Student: The target is ThiS, a bacterial sulfur carrier in thiamine biosynthesis. Its sequence is: MRITVNGKQEDIKLARPTIADLLTQYSLQEKTVIIEANGEIIPKESLSSTHLKEGDRLEIVQFVGGG

The starting design is a 79-residue minibinder: SRARLRRMVRLNSRIGRNLIKAYPGQKRLTRKARKALKKIKKAPTEETLQELEHVMAEFIVFMTGNKGVDPAGAEVRVQ

Where does it sit?

Tutor: Across the target's strands and nearby loops. Binder helix 1 meets target Glu36, Glu59, Ile41 and Val61, helix 3 covers target Ile34 and Phe63, and a short binder strand pairs with target Gln62 and Val64. Nothing here is measured; the structures and all effects on binding are computed predictions.

Student: The first step makes Arg14→Tyr and Arg77→Gln in the binder. Arg14 forms salt bridges with target Glu36 and Glu59, while Arg77 pairs with the backbone of target Gln62 and rests on Val64. Is this favourable or unfavourable for binding?

Tutor: Unfavourable, by prediction. The variant has no reliable pose. Losing the salt bridges is a plausible cause, but the two edits aren't separated.

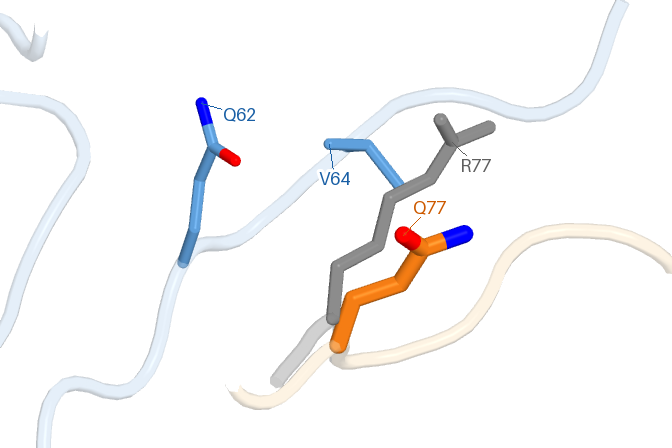
Binder Arg77→Gln, with the old side chain gray, the new one orange, and target Gln62 and Val64 blue. Here and below, any dashes link polar atoms that lie close in one sampled model; the discussion ignores those that don't recur across predictions.

Student: Is a variant with only Arg77→Lys, at that same strand position, a weaker or stronger partner?

Tutor: Apparently neither, in the model. Lysine keeps the backbone bond to target Gln62 and the contact with Val64, so neither seems to require arginine. The start remains the running best.

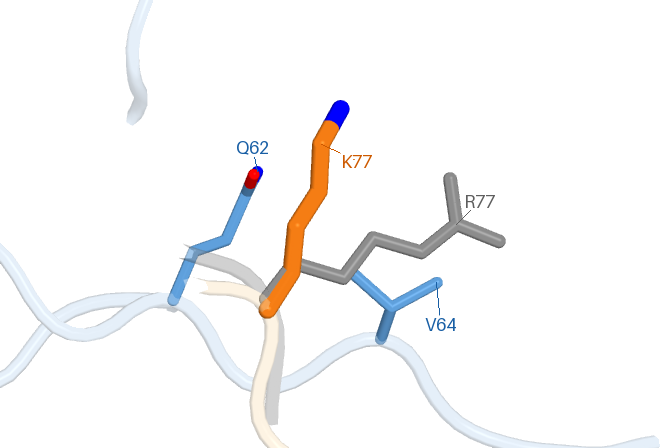
Binder Arg77→Lys beside target Gln62 and Val64.

Student: Binder Thr64, in helix 3, leans on target Lys31. Does Thr64→Asp impair binding?

Tutor: No, predicted binding is left intact. Aspartate swaps that contact for a salt bridge with target Lys44, perhaps an even trade. It isn't kept.

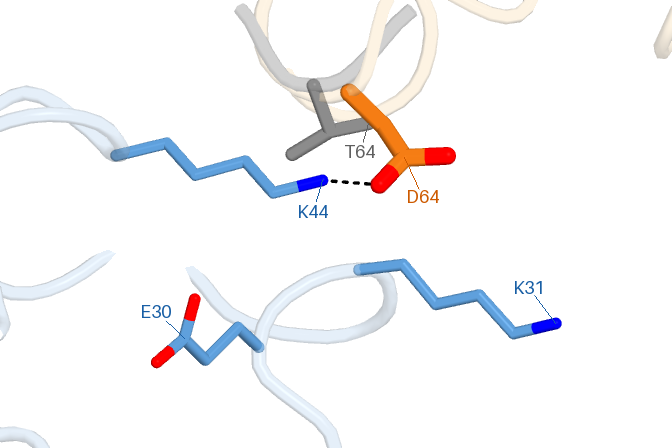
Binder Thr64→Asp with target Glu30, Lys31 and Lys44.

Student: Next come Ile15→His and Tyr23→Phe. Ile15 lies against target Val61, and the loop residue Tyr23 grazes target Ile41 and Pro43. What is the predicted consequence?

Tutor: Decline. No dependable pose emerges. Polar histidine may suit the hydrophobic valine poorly, though the other edit could contribute.

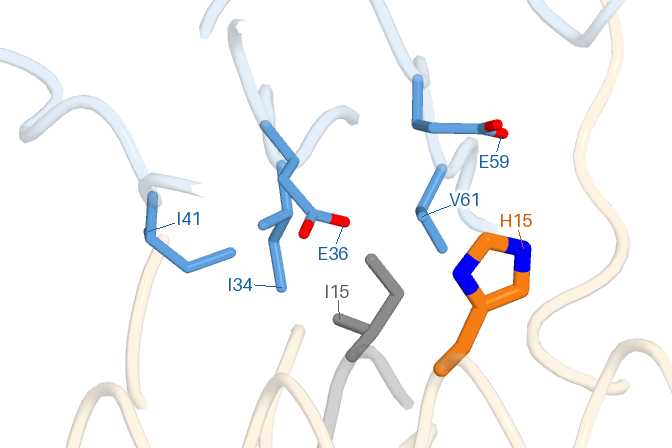
Binder Ile15→His among target Ile34, Glu36, Ile41, Glu59 and Val61.

Student: Binder Leu11 touches target Glu59, and binder Ala74 touches target Phe63. Could Leu11→Ala with Ala74→Lys weaken the interaction?

Tutor: Yes, it is expected to. The placement becomes uncertain, so I can only infer that alanine removes helix packing, or that a long, charged lysine fits badly by the aromatic ring.

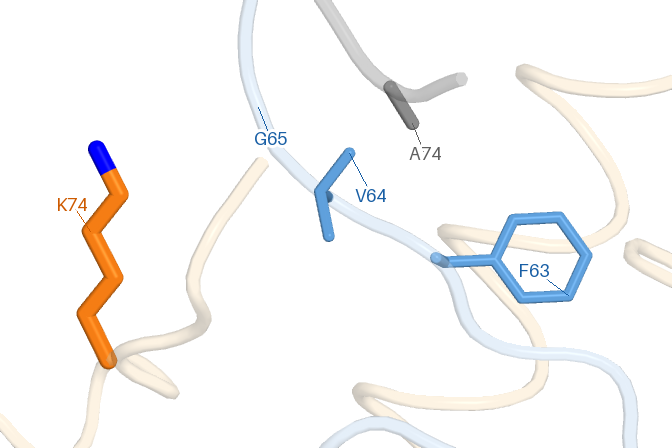
Binder Ala74→Lys, laid onto the earlier design's pose, near target Phe63, Val64 and Gly65.

Student: Binder Asn18 hydrogen-bonds to target Glu36 and touches Ile41. Binder Ile60 nestles among target Thr32, Val33, Ile34 and Phe63. Does Asn18→Arg with Ile60→Arg weaken or strengthen the association?

Tutor: Weakens it, the prediction says, leaving no trustworthy pose. Burying arginine's charge in the largely nonpolar patch around binder position 60 could be costly, but neither edit is isolated.

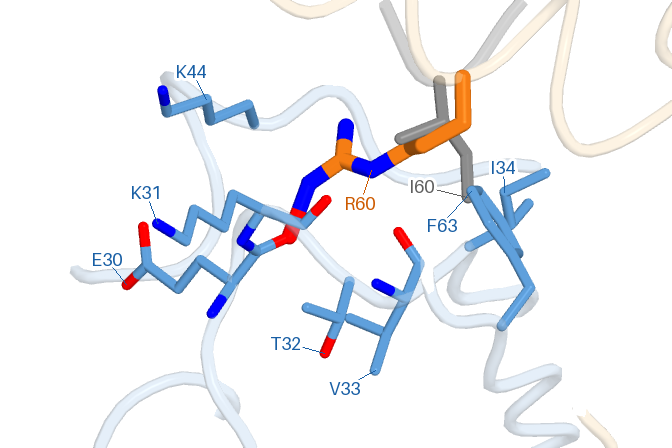
Binder Ile60→Arg with target Thr32, Val33, Ile34 and Phe63.

Student: Is Arg14→Lys with Leu19→Tyr favourable or unfavourable? Arg14 bridges the target's glutamates, and Leu19 sits against target Ile34 and Ile41.

Tutor: Unfavourable, as modelled, with the pose unresolved. The charge survives, so perhaps lysine can't match arginine's reach, or tyrosine crowds the isoleucines.

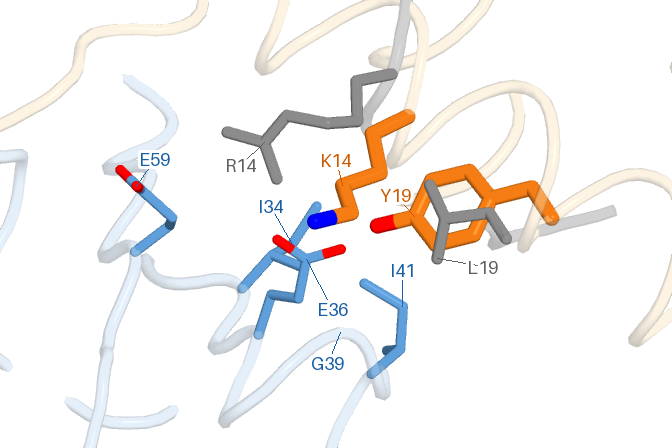
Binder Arg14→Lys and Leu19→Tyr near target Ile34, Glu36, Ile41 and Glu59.

Student: Binder Glu75 pairs with the backbone of target Val64. Does Glu75→Lys make a weaker or stronger partner?

Tutor: Neither, it appears from the prediction. The backbone bond persists, and since it needs no particular side chain, that may explain why reversing the charge matters little. The start is still the running best.

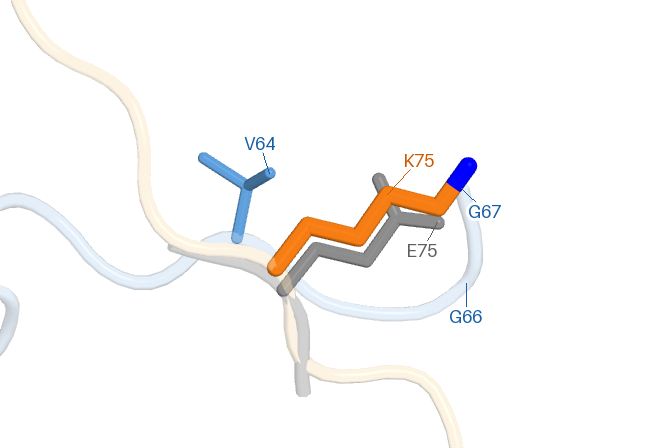
Binder Glu75→Lys beside target Val64, Gly66 and Gly67.

Student: Binder Asn18 bonds to target Glu36, and both it and Ala22 touch target Ile41. Does Asn18→Thr with Ala22→Arg impair binding?

Tutor: Yes, computed binding is impaired, and the binder can't be placed with confidence. Threonine may fall short of the glutamate, or arginine may be unwelcome beside the isoleucine.

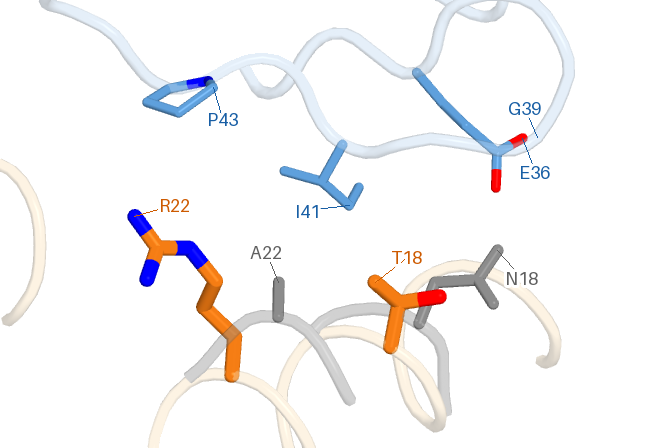
Binder Asn18→Thr and Ala22→Arg with target Glu36, Gly39, Ile41 and Pro43.

Student: Now take Val69→Phe and Glu75→Arg. Val69, in a loop, has no lasting target contact, and Glu75 pairs with target Val64. A verdict on the predicted effect?

Tutor: Improvement. This becomes the running best. Phe69 settles against target Phe63 and Gly66, Arg75 keeps the strand pairing, and the backbone bond to target Gly66 passes from binder Gly73 to Asp70. Since lysine at 75 looks neutral, aromatic packing is the likelier cause, though Phe69 is never tried alone.

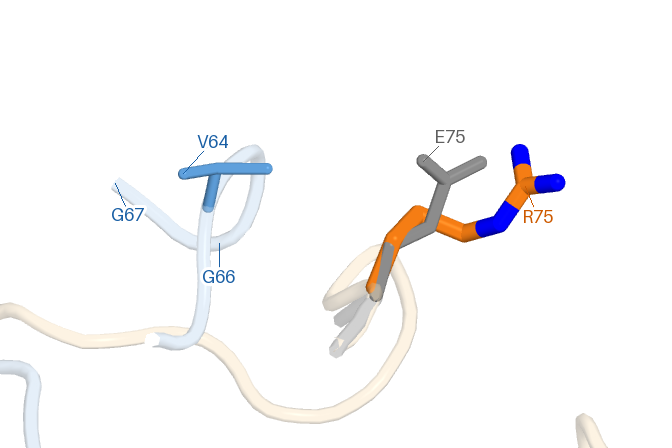
Binder Glu75→Arg beside target Val64, Gly66 and Gly67.

Student: In that design, Ile15 touches target Glu36 and Val61, while Gln79 hydrogen-bonds to target Asn6 and Gln62 and touches Leu28. Could Ile15→His with Gln79→Ile weaken the interaction?

Tutor: Yes, weakening is predicted, with no clear pose. Histidine at 15 again accompanies a loss, but isoleucine at 79 also can't make glutamine's side-chain hydrogen bond, so either may be responsible.

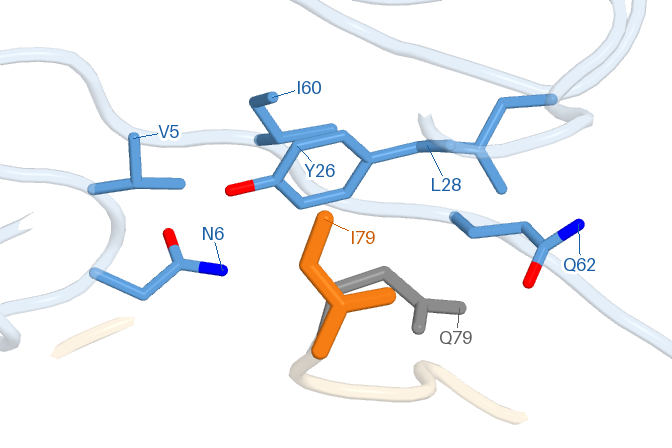
Binder Gln79→Ile near target Asn6, Leu28 and Gln62.

Student: Does Ile60→Met alone weaken or strengthen the association? That binder isoleucine contacts target Thr32, Val33, Ile34 and Phe63.

Tutor: Strengthens it greatly, in the prediction, and it is carried forward. Methionine touches the same residues, while binder Met63 now reaches target Ile34 and binder Thr64 bonds to the backbone of target Lys31. Binder Asp70 loses its backbone bond. The flexible, unbranched side chain may let helix 3 seat better.

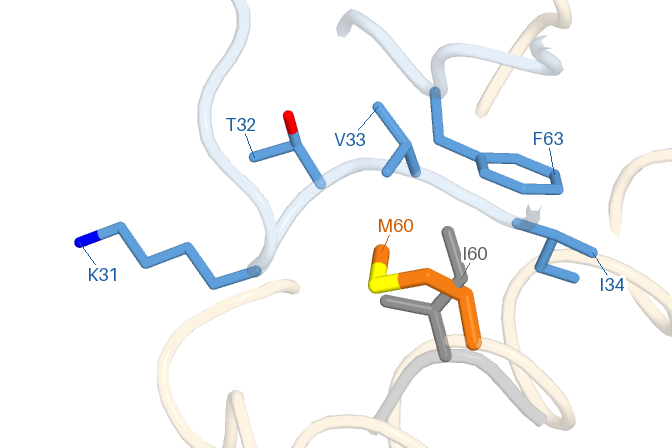
Binder Ile60→Met among target Lys31, Thr32, Val33, Ile34 and Phe63.

Student: Binder Asp70 only brushes target Gly66 and Gly67. Is Asp70→Asn favourable or unfavourable?

Tutor: Neither; it looks neutral in the model and isn't kept. Asparagine makes no persistent contact, suggesting that the charge here contributes little.

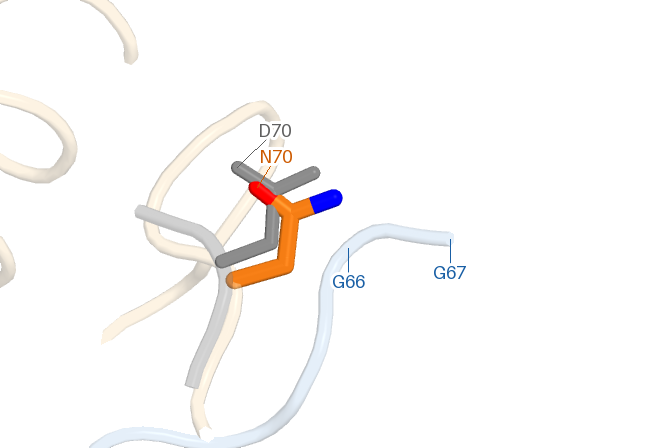
Binder Asp70→Asn beside target Gly66 and Gly67.

Student: Binder Asn18 now bonds to target Glu36 and the Gly39 backbone, and binder Met60 fills the patch by target Ile34 and Phe63. Do Asn18→Glu and Met60→His make a weaker or stronger partner?

Tutor: Far weaker, by prediction. Glu18 puts a negative charge beside target Glu36. His60 bonds to the backbone of target Lys31 but leaves Val33, and binder Thr64 loses its hold on that lysine. Charge repulsion and poorer nonpolar packing may both contribute.

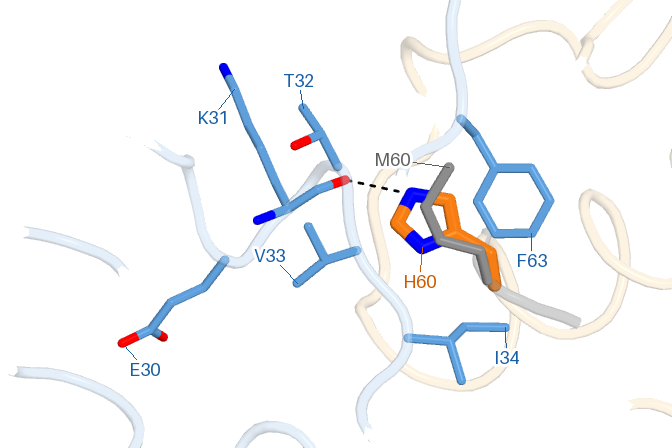
Binder Met60→His with target Lys31, Thr32, Val33, Ile34 and Phe63.

Student: Binder Met56, in helix 3, rests on target Phe63, and the loop's Gly73 skims target Gly65. Does Met56→Leu with Gly73→Lys impair binding?

Tutor: No, it improves predicted binding, and both edits join the running best. Leu56 stays on target Phe63, and Lys73 only grazes the target's tail. Binder Phe69 gains contact with target Val64, and binder Asp70 regains its backbone bond to target Gly66. The loop may sit better, but neither edit can take sole credit.

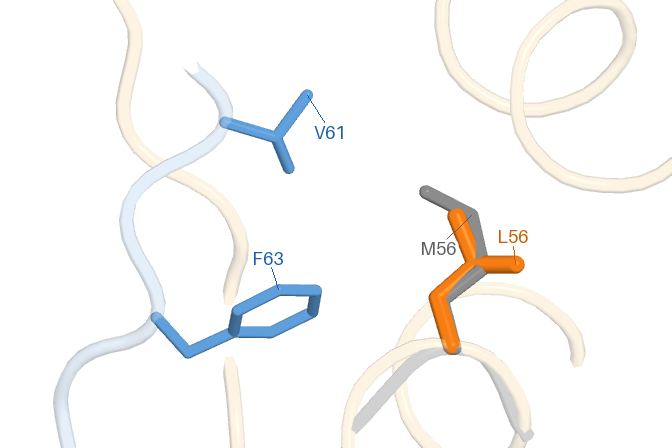
Binder Met56→Leu near target Val61 and Phe63.

Student: Binder Ala22 touches target Ile41, and binder Val76 touches target Val61 and Phe63. What is the predicted consequence of Ala22→Met with Val76→Thr?

Tutor: None. Met22 extends to target Pro43, and Thr76 keeps valine's contacts, probably through its similar shape. Small gains and losses elsewhere may cancel. The running best stands.

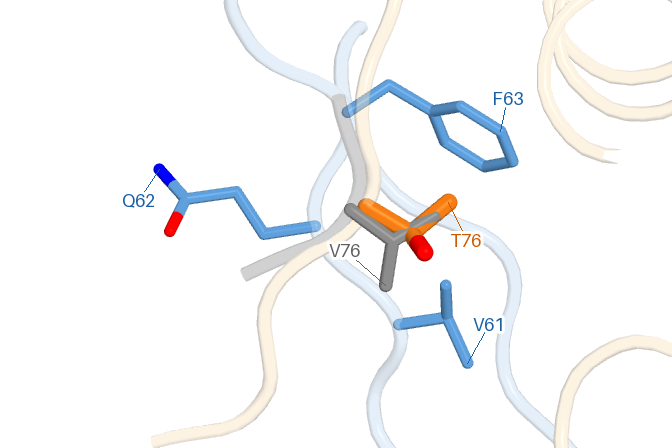
Binder Val76→Thr beside target Val61, Gln62 and Phe63.

Student: Could Leu56→Lys with Val78→Ile weaken the interaction? Leu56 lies on target Phe63, and Val78 hardly reaches target Asn6 and Ile60.

Tutor: Yes, the model suggests it does. Lys56 still touches target Phe63 and Ile78 meets target Asn6, but binder Ile15 loses target Val61. A charge on that hydrophobic surface may be the cost, though the contacts don't settle it.

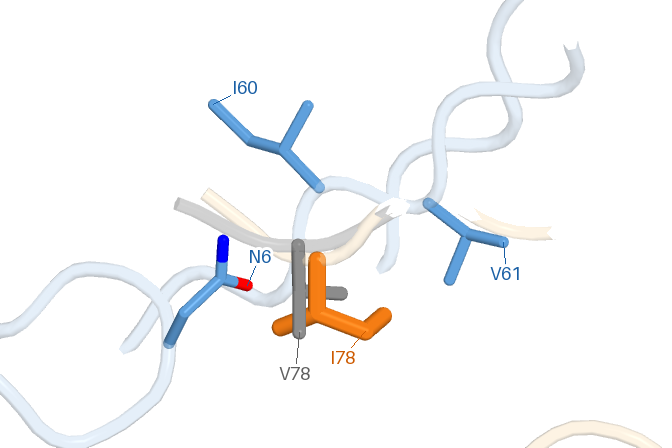
Binder Val78→Ile near target Asn6, Ile60 and Val61.

Student: Binder Met60 spans target Thr32, Val33, Ile34 and Phe63, while binder Thr64 bonds to target Lys31 and touches Lys44. Does Met60→Ala with Thr64→Ser weaken or strengthen the association?

Tutor: Weakens it, as computed. Ala60 reaches only target Ile34 and Phe63, and Ser64 merely brushes target Lys44. Binder Met63 and Asn66 also lose target Ile34 and Lys31, respectively. The smaller side chains probably leave this patch underfilled.

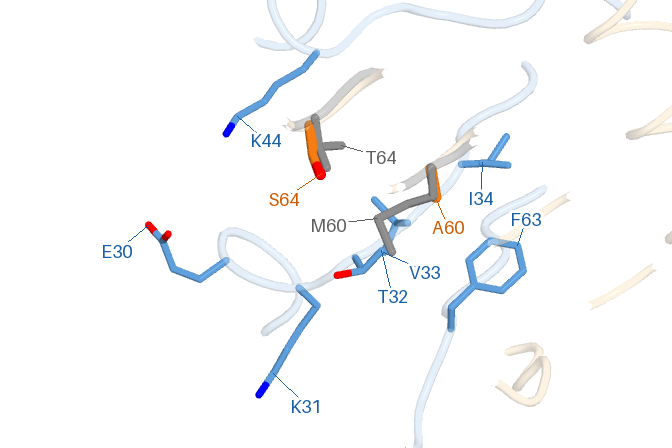
Binder Met60→Ala and Thr64→Ser with target Lys31, Thr32, Ile34, Lys44 and Phe63.

Student: Which design is best overall?

Tutor: The one carrying Met56→Leu, Ile60→Met, Val69→Phe, Gly73→Lys and Glu75→Arg. It is predicted to bind far better than the start, with a confidently modelled interface. Its sequence is: SRARLRRMVRLNSRIGRNLIKAYPGQKRLTRKARKALKKIKKAPTEETLQELEHVLAEFMVFMTGNKGFDPAKARVRVQ

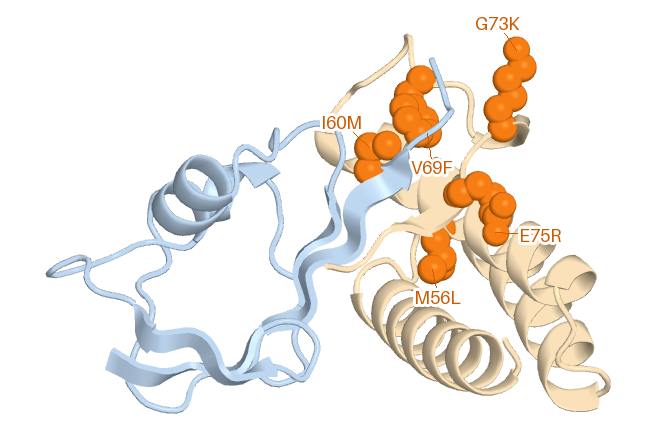
The whole final complex, with the target pale blue, the binder pale orange and side chains that differ from the start as orange spheres.

Student: So what does this target want from a binder?

Tutor: The predictions favour nonpolar cover for target Ile34 and Phe63. Methionine at binder position 60 has the clearest support, while Leu56 and Phe69 each arrive with a second edit. Nearby, binder Thr64 and Asn66 hydrogen-bond to the backbone of target Lys31.

On helix 1, they favour keeping Arg14 against the target's glutamates, neutral Asn18 beside target Glu36, and hydrophobic Leu11, Ile15 and Leu19, though that evidence comes from paired edits. Binder positions 75 and 77 pair through the backbone and tolerate some side-chain change.

They disfavour designs that put a negative charge beside target Glu36, histidine at binder position 15, a charge at 56, or a charged, polar or very small side chain at 60.